# Reviewing a minibinder against an amidinotransferase

The starting design is a 78-residue minibinder that lays two helices against a helix of an amidinotransferase and the neighboring loop and strand.

Target sequence: MTDNLYVDPNALPPLDSFSRRSRDESVLFTTPTHFSVDYEINPYMVSGVDSSTANQQWHDLVSRYEDLADVSIMDVDAVWDDLSEVEVAPPGELPDITFCSNHALSLPDRDGFLLAQMATEERHDEPAYFKQWCTNRDIPTEQLRTDVPFEGCGDARWHPGRRLLWGGYGPRTDLEAYREIADRYDVGVVPLELTDDSYYHLDVCFSAIDEQTAVVCPDAFTDAGRKKLDTLFETLIEVSPEAAQDHFACNCHSLSGDVVVIEESNHQTIHALESHGYETLHVSTDEFMKAGGSVACMAFPY

Starting binder: SFRDRDASSRDVQEYLNALMNAYDDDADDRSGGRRSRRSRARERLFFSFLNALFLYLLELRRAARAARRRLDDDDDHH

In silico complex, binder last:
Amino acid sequence: MTDNLYVDPNALPPLDSFSRRSRDESVLFTTPTHFSVDYEINPYMVSGVDSSTANQQWHDLVSRYEDLADVSIMDVDAVWDDLSEVEVAPPGELPDITFCSNHALSLPDRDGFLLAQMATEERHDEPAYFKQWCTNRDIPTEQLRTDVPFEGCGDARWHPGRRLLWGGYGPRTDLEAYREIADRYDVGVVPLELTDDSYYHLDVCFSAIDEQTAVVCPDAFTDAGRKKLDTLFETLIEVSPEAAQDHFACNCHSLSGDVVVIEESNHQTIHALESHGYETLHVSTDEFMKAGGSVACMAFPY
Amino acid sequence: SFRDRDASSRDVQEYLNALMNAYDDDADDRSGGRRSRRSRARERLFFSFLNALFLYLLELRRAARAARRRLDDDDDHH
Repeated sequence: MTDNLYVDPNALPPLDSFSRRSRDESVLFTTPTHFSVDYEINPYMVSGVDSSTANQQWHDLVSRYEDLADVSIMDVDAVWDDLSEVEVAPPGELPDITFCSNHALSLPDRDGFLLAQMATEERHDEPAYFKQWCTNRDIPTEQLRTDVPFEGCGDARWHPGRRLLWGGYGPRTDLEAYREIADRYDVGVVPLELTDDSYYHLDVCFSAIDEQTAVVCPDAFTDAGRKKLDTLFETLIEVSPEAAQDHFACNCHSLSGDVVVIEESNHQTIHALESHGYETLHVSTDEFMKAGGSVACMAFPY
Repeated sequence: SFRDRDASSRDVQEYLNALMNAYDDDADDRSGGRRSRRSRARERLFFSFLNALFLYLLELRRAARAARRRLDDDDDHH
């Protein structure tokens, strides 16, 4: 019997000891109809979202993914009409719901989703919308048995091609969530402590491009976390704290490992990706960065 | 890149951008810089309509692509 939660960086098995998991083929987007900055629950939040520009950026982002993925869209207003639960906040009270990567985690066998348990009151009702979207499509959902914060795919990221999960914890996800995930689903989990409120989700400081390469901000992690990343990835494309915090360089995404979708001001990171042989696709997300999110926060892969 | 988009995708974006620009101009003129409950309600309705239209136009694009693939498959007999 082996422990599947790899807290100790010196006890990591080699990558090829983990069984295969098929790559994500689908991406979910959630409409930004009600998007604004109405509260401050991360250090990046500033007022003054231009709704027309935000919707234009979202339309472009979705349209770009139409050529890369099987794209699904949750229309928050349509889901609201179908919600069976009467004590759920209406869409106008959920301005961040467009950041749908926080709503769930795709299960190891791709036969459903594990719903998030949001850390902040302001976002607590968002997973209920995603659950209804799944119900409308006959997709099973599961809930953690442990009553702790777990902010979904924003903190929990599958290693491309492997039955192995990277789990950011501290600000928004409790380590106990990963104990349950590792035991309940019999999957390897590599927990990564996030060292500062600026790195409030793993996807602000880490993006796995393919099985061998990740974009990382080393400043976000402990010595133990950096060792885990260096052990399990052949290549780390490292970015500065300024790139990660001011430009959301690590909030990039690649579905297949062939094309990396990244916010356009990330000139140094784009150059680094291209020098490693990756094609880059540049988008504008600056209205969403006013709320602390970019590509990976908006494009939920499953 | 934008070079990989088909012509219908570019047309949809241009149309949606024109609607957004017309909305921004009208909202600025009407409000005089003040926000009201009715102004917020109109804004929410506009973007709800805009995003429903976007989703509809995406479905039309998908249907057109599927129809082209069927025609290509029938012609090739492969």

Binder helix 1 runs along target S52, N55, Q56 and H59. Helix 2 stretches from target T33 and H34, past W58, H59 and V62, to the acidic E66 and D67, and also reaches V71 and I73 on the strand. All structures and effects on binding here are computed predictions, not measurements. Substitutions always refer to the binder, and each variant is built on and compared with the current lead, initially the starting design.

## 1. Y15L, N17D, R44K, F47L

Binder Y15 has no stable contact, N17 hydrogen-bonds to target Q56, R44 rests on target H34, and F47 covers target T33, S51, S52 and N55. The set is predicted to be tolerated, without displacing the starting design. D17 loses its partner, K44 only grazes the target, and L47 keeps just target N55. The binder shifts, and helix 1 gives up packing on target H59 and S52. The contacts do not explain why these losses cost so little.

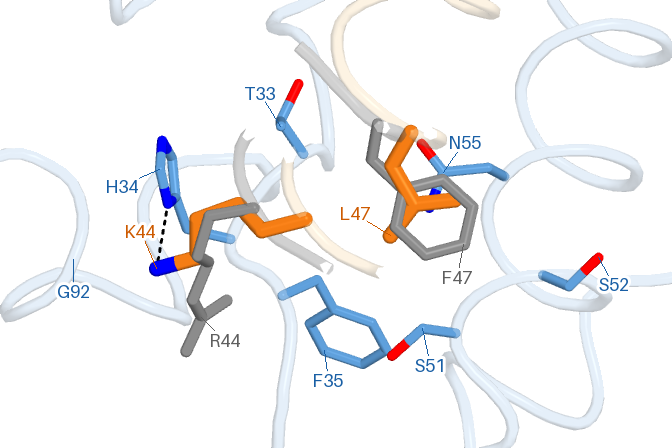
F47L and R44K near target T33, H34 and N55, with old side chains gray, new ones orange and target residues blue. These views use one predicted model apiece and draw its polar contacts as dashes; the text follows the consensus of the predictions, so the two can differ.

## 2. Q13V, E43H

Binder Q13 lies against target H59, and E43 hydrogen-bonds to target S51. This variant is a better predicted binder and becomes the current lead. V13 and H43 keep those same contacts, while binder N17 loses its hydrogen bond to target Q56 and binder L55 leaves target D75. A compact nonpolar group may suit the histidine ring, or shedding a negative charge may help against an acidic target, but the two effects cannot be separated.

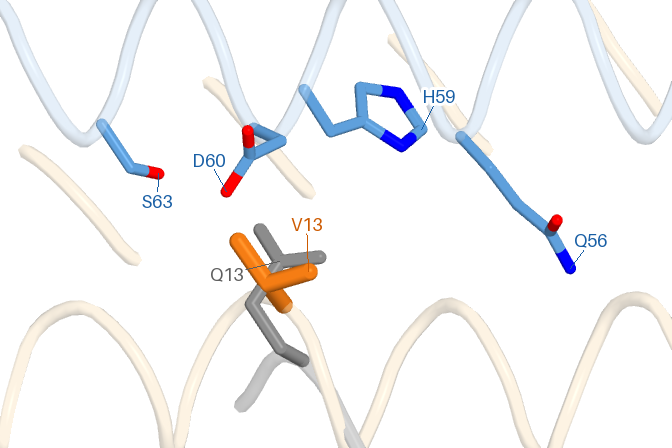
Q13V beside target Q56, H59, D60 and S63.

## 3. M20I

Binder M20 sits against target S52 and Q56. Isoleucine here is predicted to be advantageous and is carried forward. It touches the same residues, so the gain, which belongs to this substitution alone, may come from filling the space with a shorter, less flexible side chain.

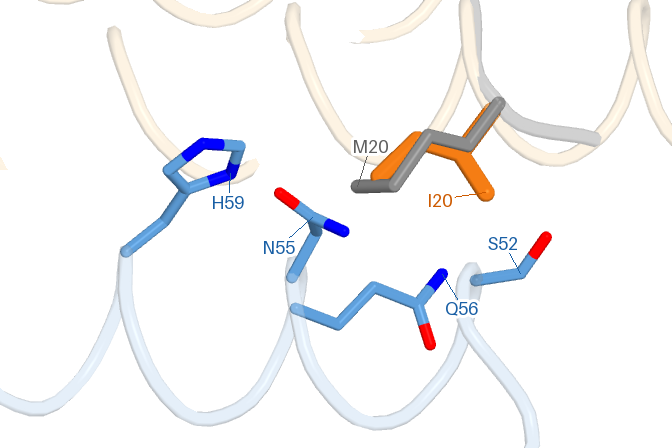
M20I next to target S52, N55, Q56 and H59.

## 4. N17H, N51Y

Binder N17 leans on target Q56, while N51 touches target T31 and hydrogen-bonds to T33, N55 and H59. The pair is predicted to be severely damaging and is dropped. No reliable bound arrangement emerges. Tyrosine is plausibly too large for a site where a small amide links the target's loop and helix, although N17H may contribute.

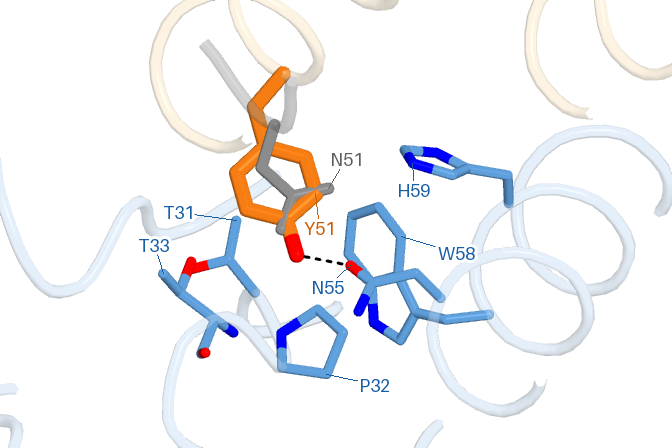
N51Y among target T31, T33, N55 and H59.

## 5. L16A, F47L, F49A, L55I

Binder L16 contacts target H59, F47 lies over target S51, S52 and N55, F49 has no lasting partner, and L55 meets target I73. The result is a better predicted binder, and all four substitutions enter the current lead.

A16 only brushes target H59, L47 keeps target N55, A49 stays out of contact, and I55 reaches target D75 as well as I73. Binder N17 gains hydrogen bonds with target Q56 and H59, and binder H43 switches from target S51 to S52. Binder N51 and F54 lose their packing on target T31 and I73, respectively. Smaller side chains may let the helices settle differently, but no single substitution can take the credit.

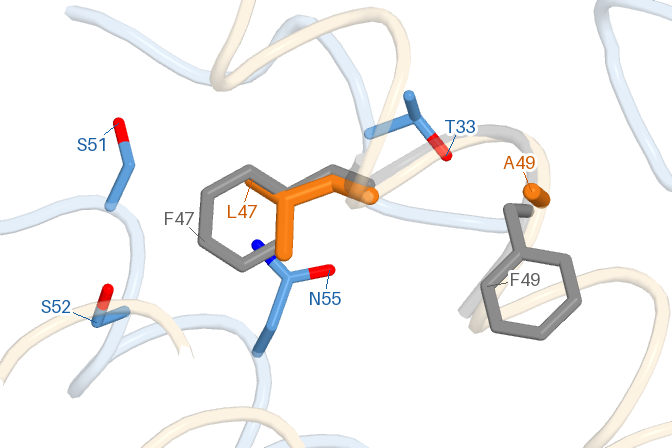
F47L and F49A, shown with target T33, S51, S52 and N55.

## 6. S9N, R44E, A49E, H77D

Binder S9 hydrogen-bonds to the backbone of target S63 and touches E66, and R44 rests on target H34. Binder A49 and H77 make no regular contact. Predicted binding is essentially unchanged, so the current lead stays. N9 retains only target E66, while E44 adds a hydrogen bond to target H34, and binder R40 engages target S36 and D38. E49 and D77 remain unengaged. These gains and losses may cancel, and position 44 appears not to need a positive charge.

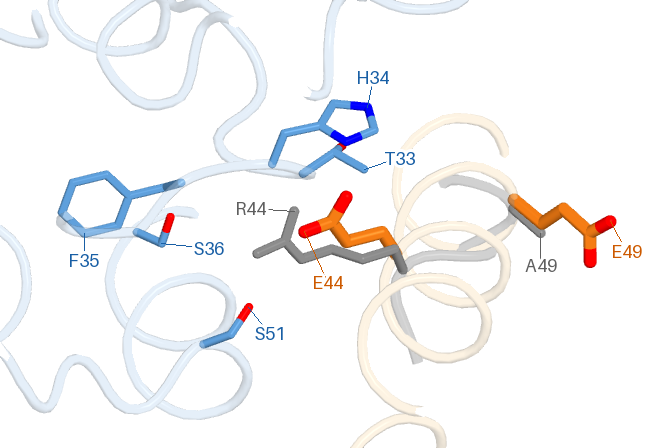
R44E and A49E, shown with target T33, H34 and S36.

## 7. R62K

Binder R62 forms a salt bridge with target E66 and a hydrogen bond to the backbone of target V71. Lysine is predicted to be tolerated, but is not adopted. It preserves the backbone bond, while the salt bridge and binder L58's packing on target E66 disappear. That salt bridge therefore seems dispensable.

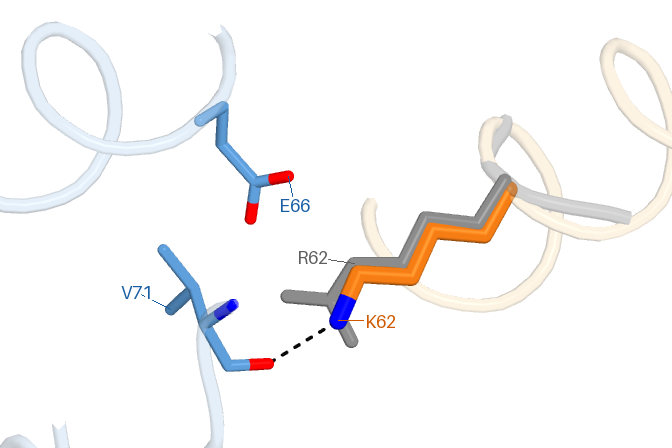
R62K beside target E66 and V71.

## 8. N17S, H78D

Binder N17 packs against target Q56 and has hydrogen bonds with Q56 and H59. The terminal H78 has no consistent partner. This variant is neither a better nor a poorer predicted binder, and is set aside. S17 hydrogen-bonds only to target Q56, D78 stays free, and binder N51 regains target T31. A smaller polar residue seems sufficient at 17.

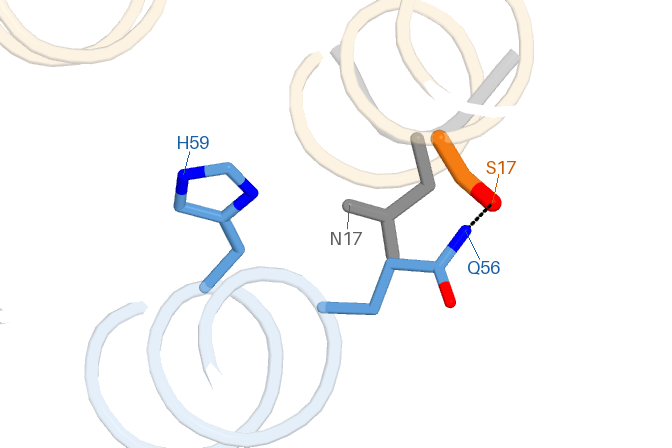
N17S near target Q56 and H59.

## 9. N17Q, H43N, R44Y, F54S

Binder N17 engages target Q56 and H59, H43 hydrogen-bonds to target S52, R44 touches target H34, and F54 lies across target W58, H59 and V62. Together the substitutions give a much poorer predicted binder, and none is kept.

The binder moves on the surface. Q17 now meets target S52, N43 makes only glancing contact, and S54 hardly reaches target H59. Y44 packs against target T33 and H34 and hydrogen-bonds to D77, and new salt bridges form elsewhere, yet these do not compensate. Losing the phenyl ring over a largely nonpolar patch is the likeliest cause, though it is not tested alone.

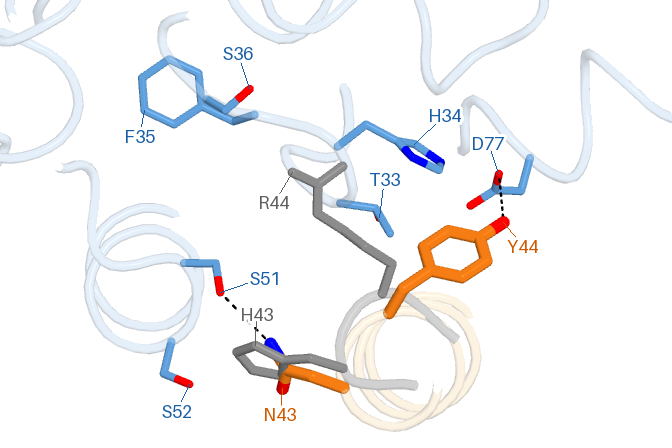
R44Y and H43N near target T33, H34, S51, S52 and D77.

## 10. S9K, R62K

Binder S9 contacts target S63 and E66, and R62 bridges target E66 and the V71 backbone. The two lysines are predicted to be tolerated and leave the current lead in place. K9 forms a salt bridge with target D67, and K62 again holds only the V71 backbone. Binder R61 takes over pairing with target E66 as binder L58 loses contact with it. This acidic edge appears to accept several arrangements about equally.

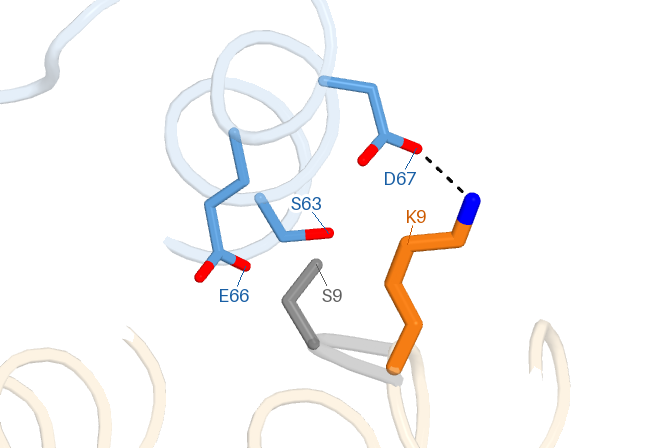
S9K beside target S63, E66 and D67.

## 11. N17S

Binder N17, the partner of target Q56 and H59, now changes on its own. The predicted effect is neutral, and asparagine stays. Serine again bonds to target Q56, and binder A16 packs more closely on target H59. As in variant 8, the hydrogen bond from position 17 to target H59 looks optional.

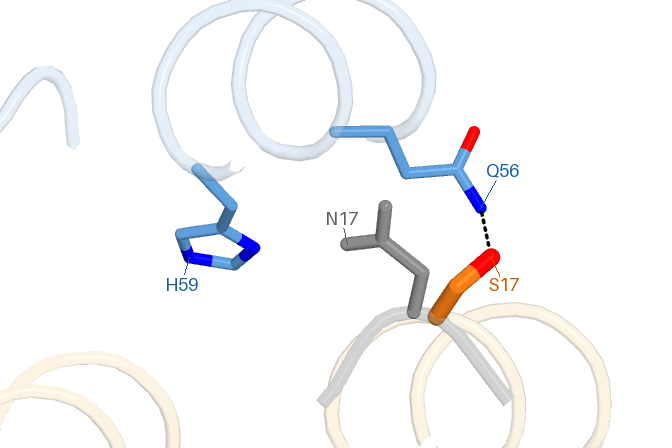
N17S with target Q56 and H59.

## 12. R44K

Binder R44 lies against target H34. Taken alone, lysine is predicted to be tolerated, with no gain to carry forward. It merely skims target T33 and H34. Elsewhere, binder S9 adds a hydrogen bond to target S63, and binder R10 approaches the like-charged target R64. Close packing at position 44 probably contributes little.

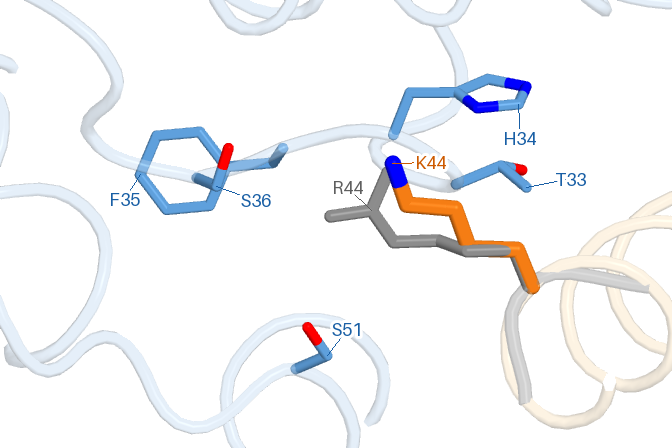
R44K near target T33, H34 and S36.

## 13. A16N, R44K, I55A, L58M

Binder A16 grazes target H59, R44 touches target H34, I55 contacts target I73 and D75, and L58 rests on target E66. This combination is predicted to be damaging and is discarded.

N16 and K44 make only faint contact, A55 loses target D75, and M58 extends to target I73. Despite some new contacts elsewhere, binder R62 loses its hold on target E66 and V71, and binder N17 its bond to target H59. Since R44K is neutral alone, suspicion falls on the others, perhaps through altered packing beside the target's strand.

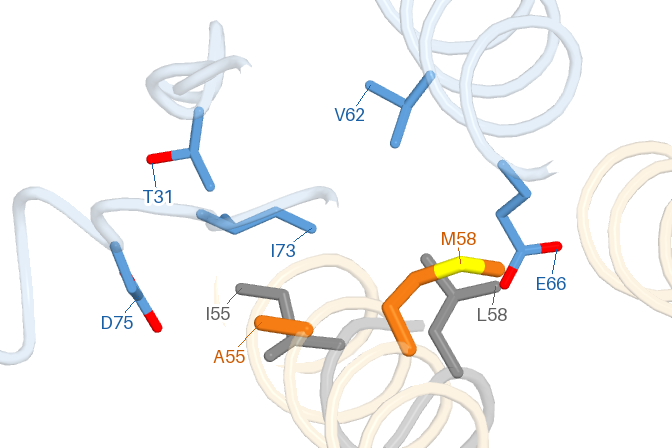
L58M and I55A near target V62, E66, I73 and D75.

## 14. A16S, R44H, N51E, F54W

Binder A16 sits at the edge of target H59, and R44 against target H34. Binder N51 hydrogen-bonds to target T33, N55 and H59, and F54 covers target W58, H59 and V62. The variant is a far poorer predicted binder and is not retained. With no dependable placement, its contacts cannot be read. Glutamate adds charge and lacks asparagine's donor group, and tryptophan may crowd the patch. Either could be responsible, and the other substitutions are not ruled out.

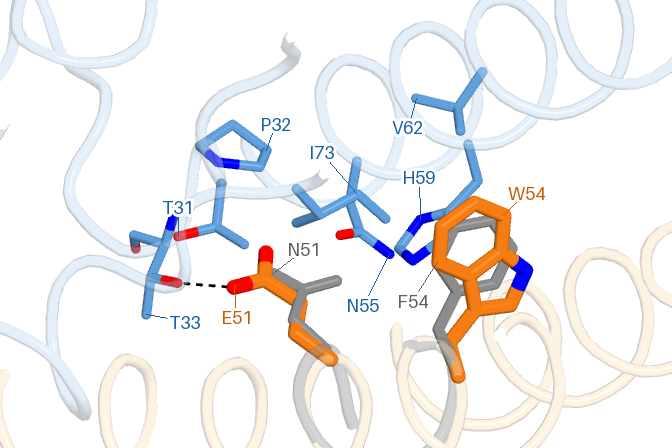
N51E and F54W among target T33, N55, H59, V62 and I73.

## The final design and what this target wants

The best design overall is variant 5, carrying Q13V, L16A, M20I, E43H, F47L, F49A and L55I. It is a far better predicted binder than the start, with a confidently modelled interface.

Final binder: SFRDRDASSRDVVEYANALINAYDDDADDRSGGRRSRRSRARHRLFLSALNALFIYLLELRRAARAARRRLDDDDDHH

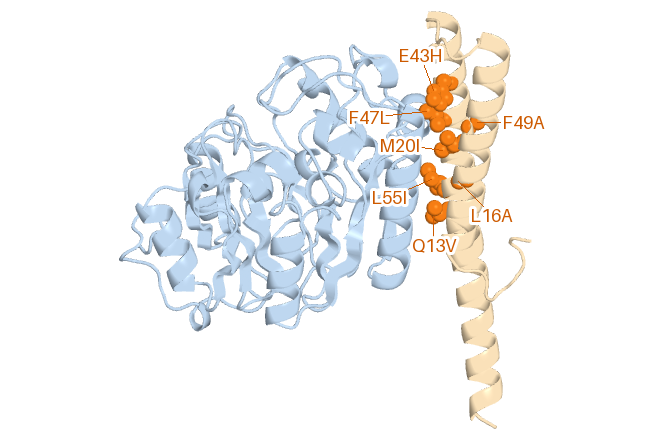
The final complex, with the target pale blue, the binder pale orange and side chains that differ from the start as orange spheres.

The predictions favor a center built on binder N51, a small amide bonding to target T33, N55 and H59, and F54, an aromatic ring over target W58, H59 and V62. Every variant altering either is a much poorer predicted binder, although each carries other substitutions too. Avoid bulk or charge at 51, and avoid shrinking or enlarging 54.

Around that center, they favor medium-sized aliphatic side chains. Binder I20, against target S52 and Q56, is the only gain isolated to one substitution. V13 on target H59, L47 on target N55 and I55 on target I73 arrive in groups, as do A16, A49 and H43, the last a polar partner for target S52. Keep binder I55 and L58 intact, and keep arginine or lysine at 62 to reach the target's V71 backbone.

The rim is more permissive. Binder position 17 accepts asparagine or serine, and positions 9 and 44 accept varied polar or charged residues, but new salt bridges there or nearby bring no predicted gain.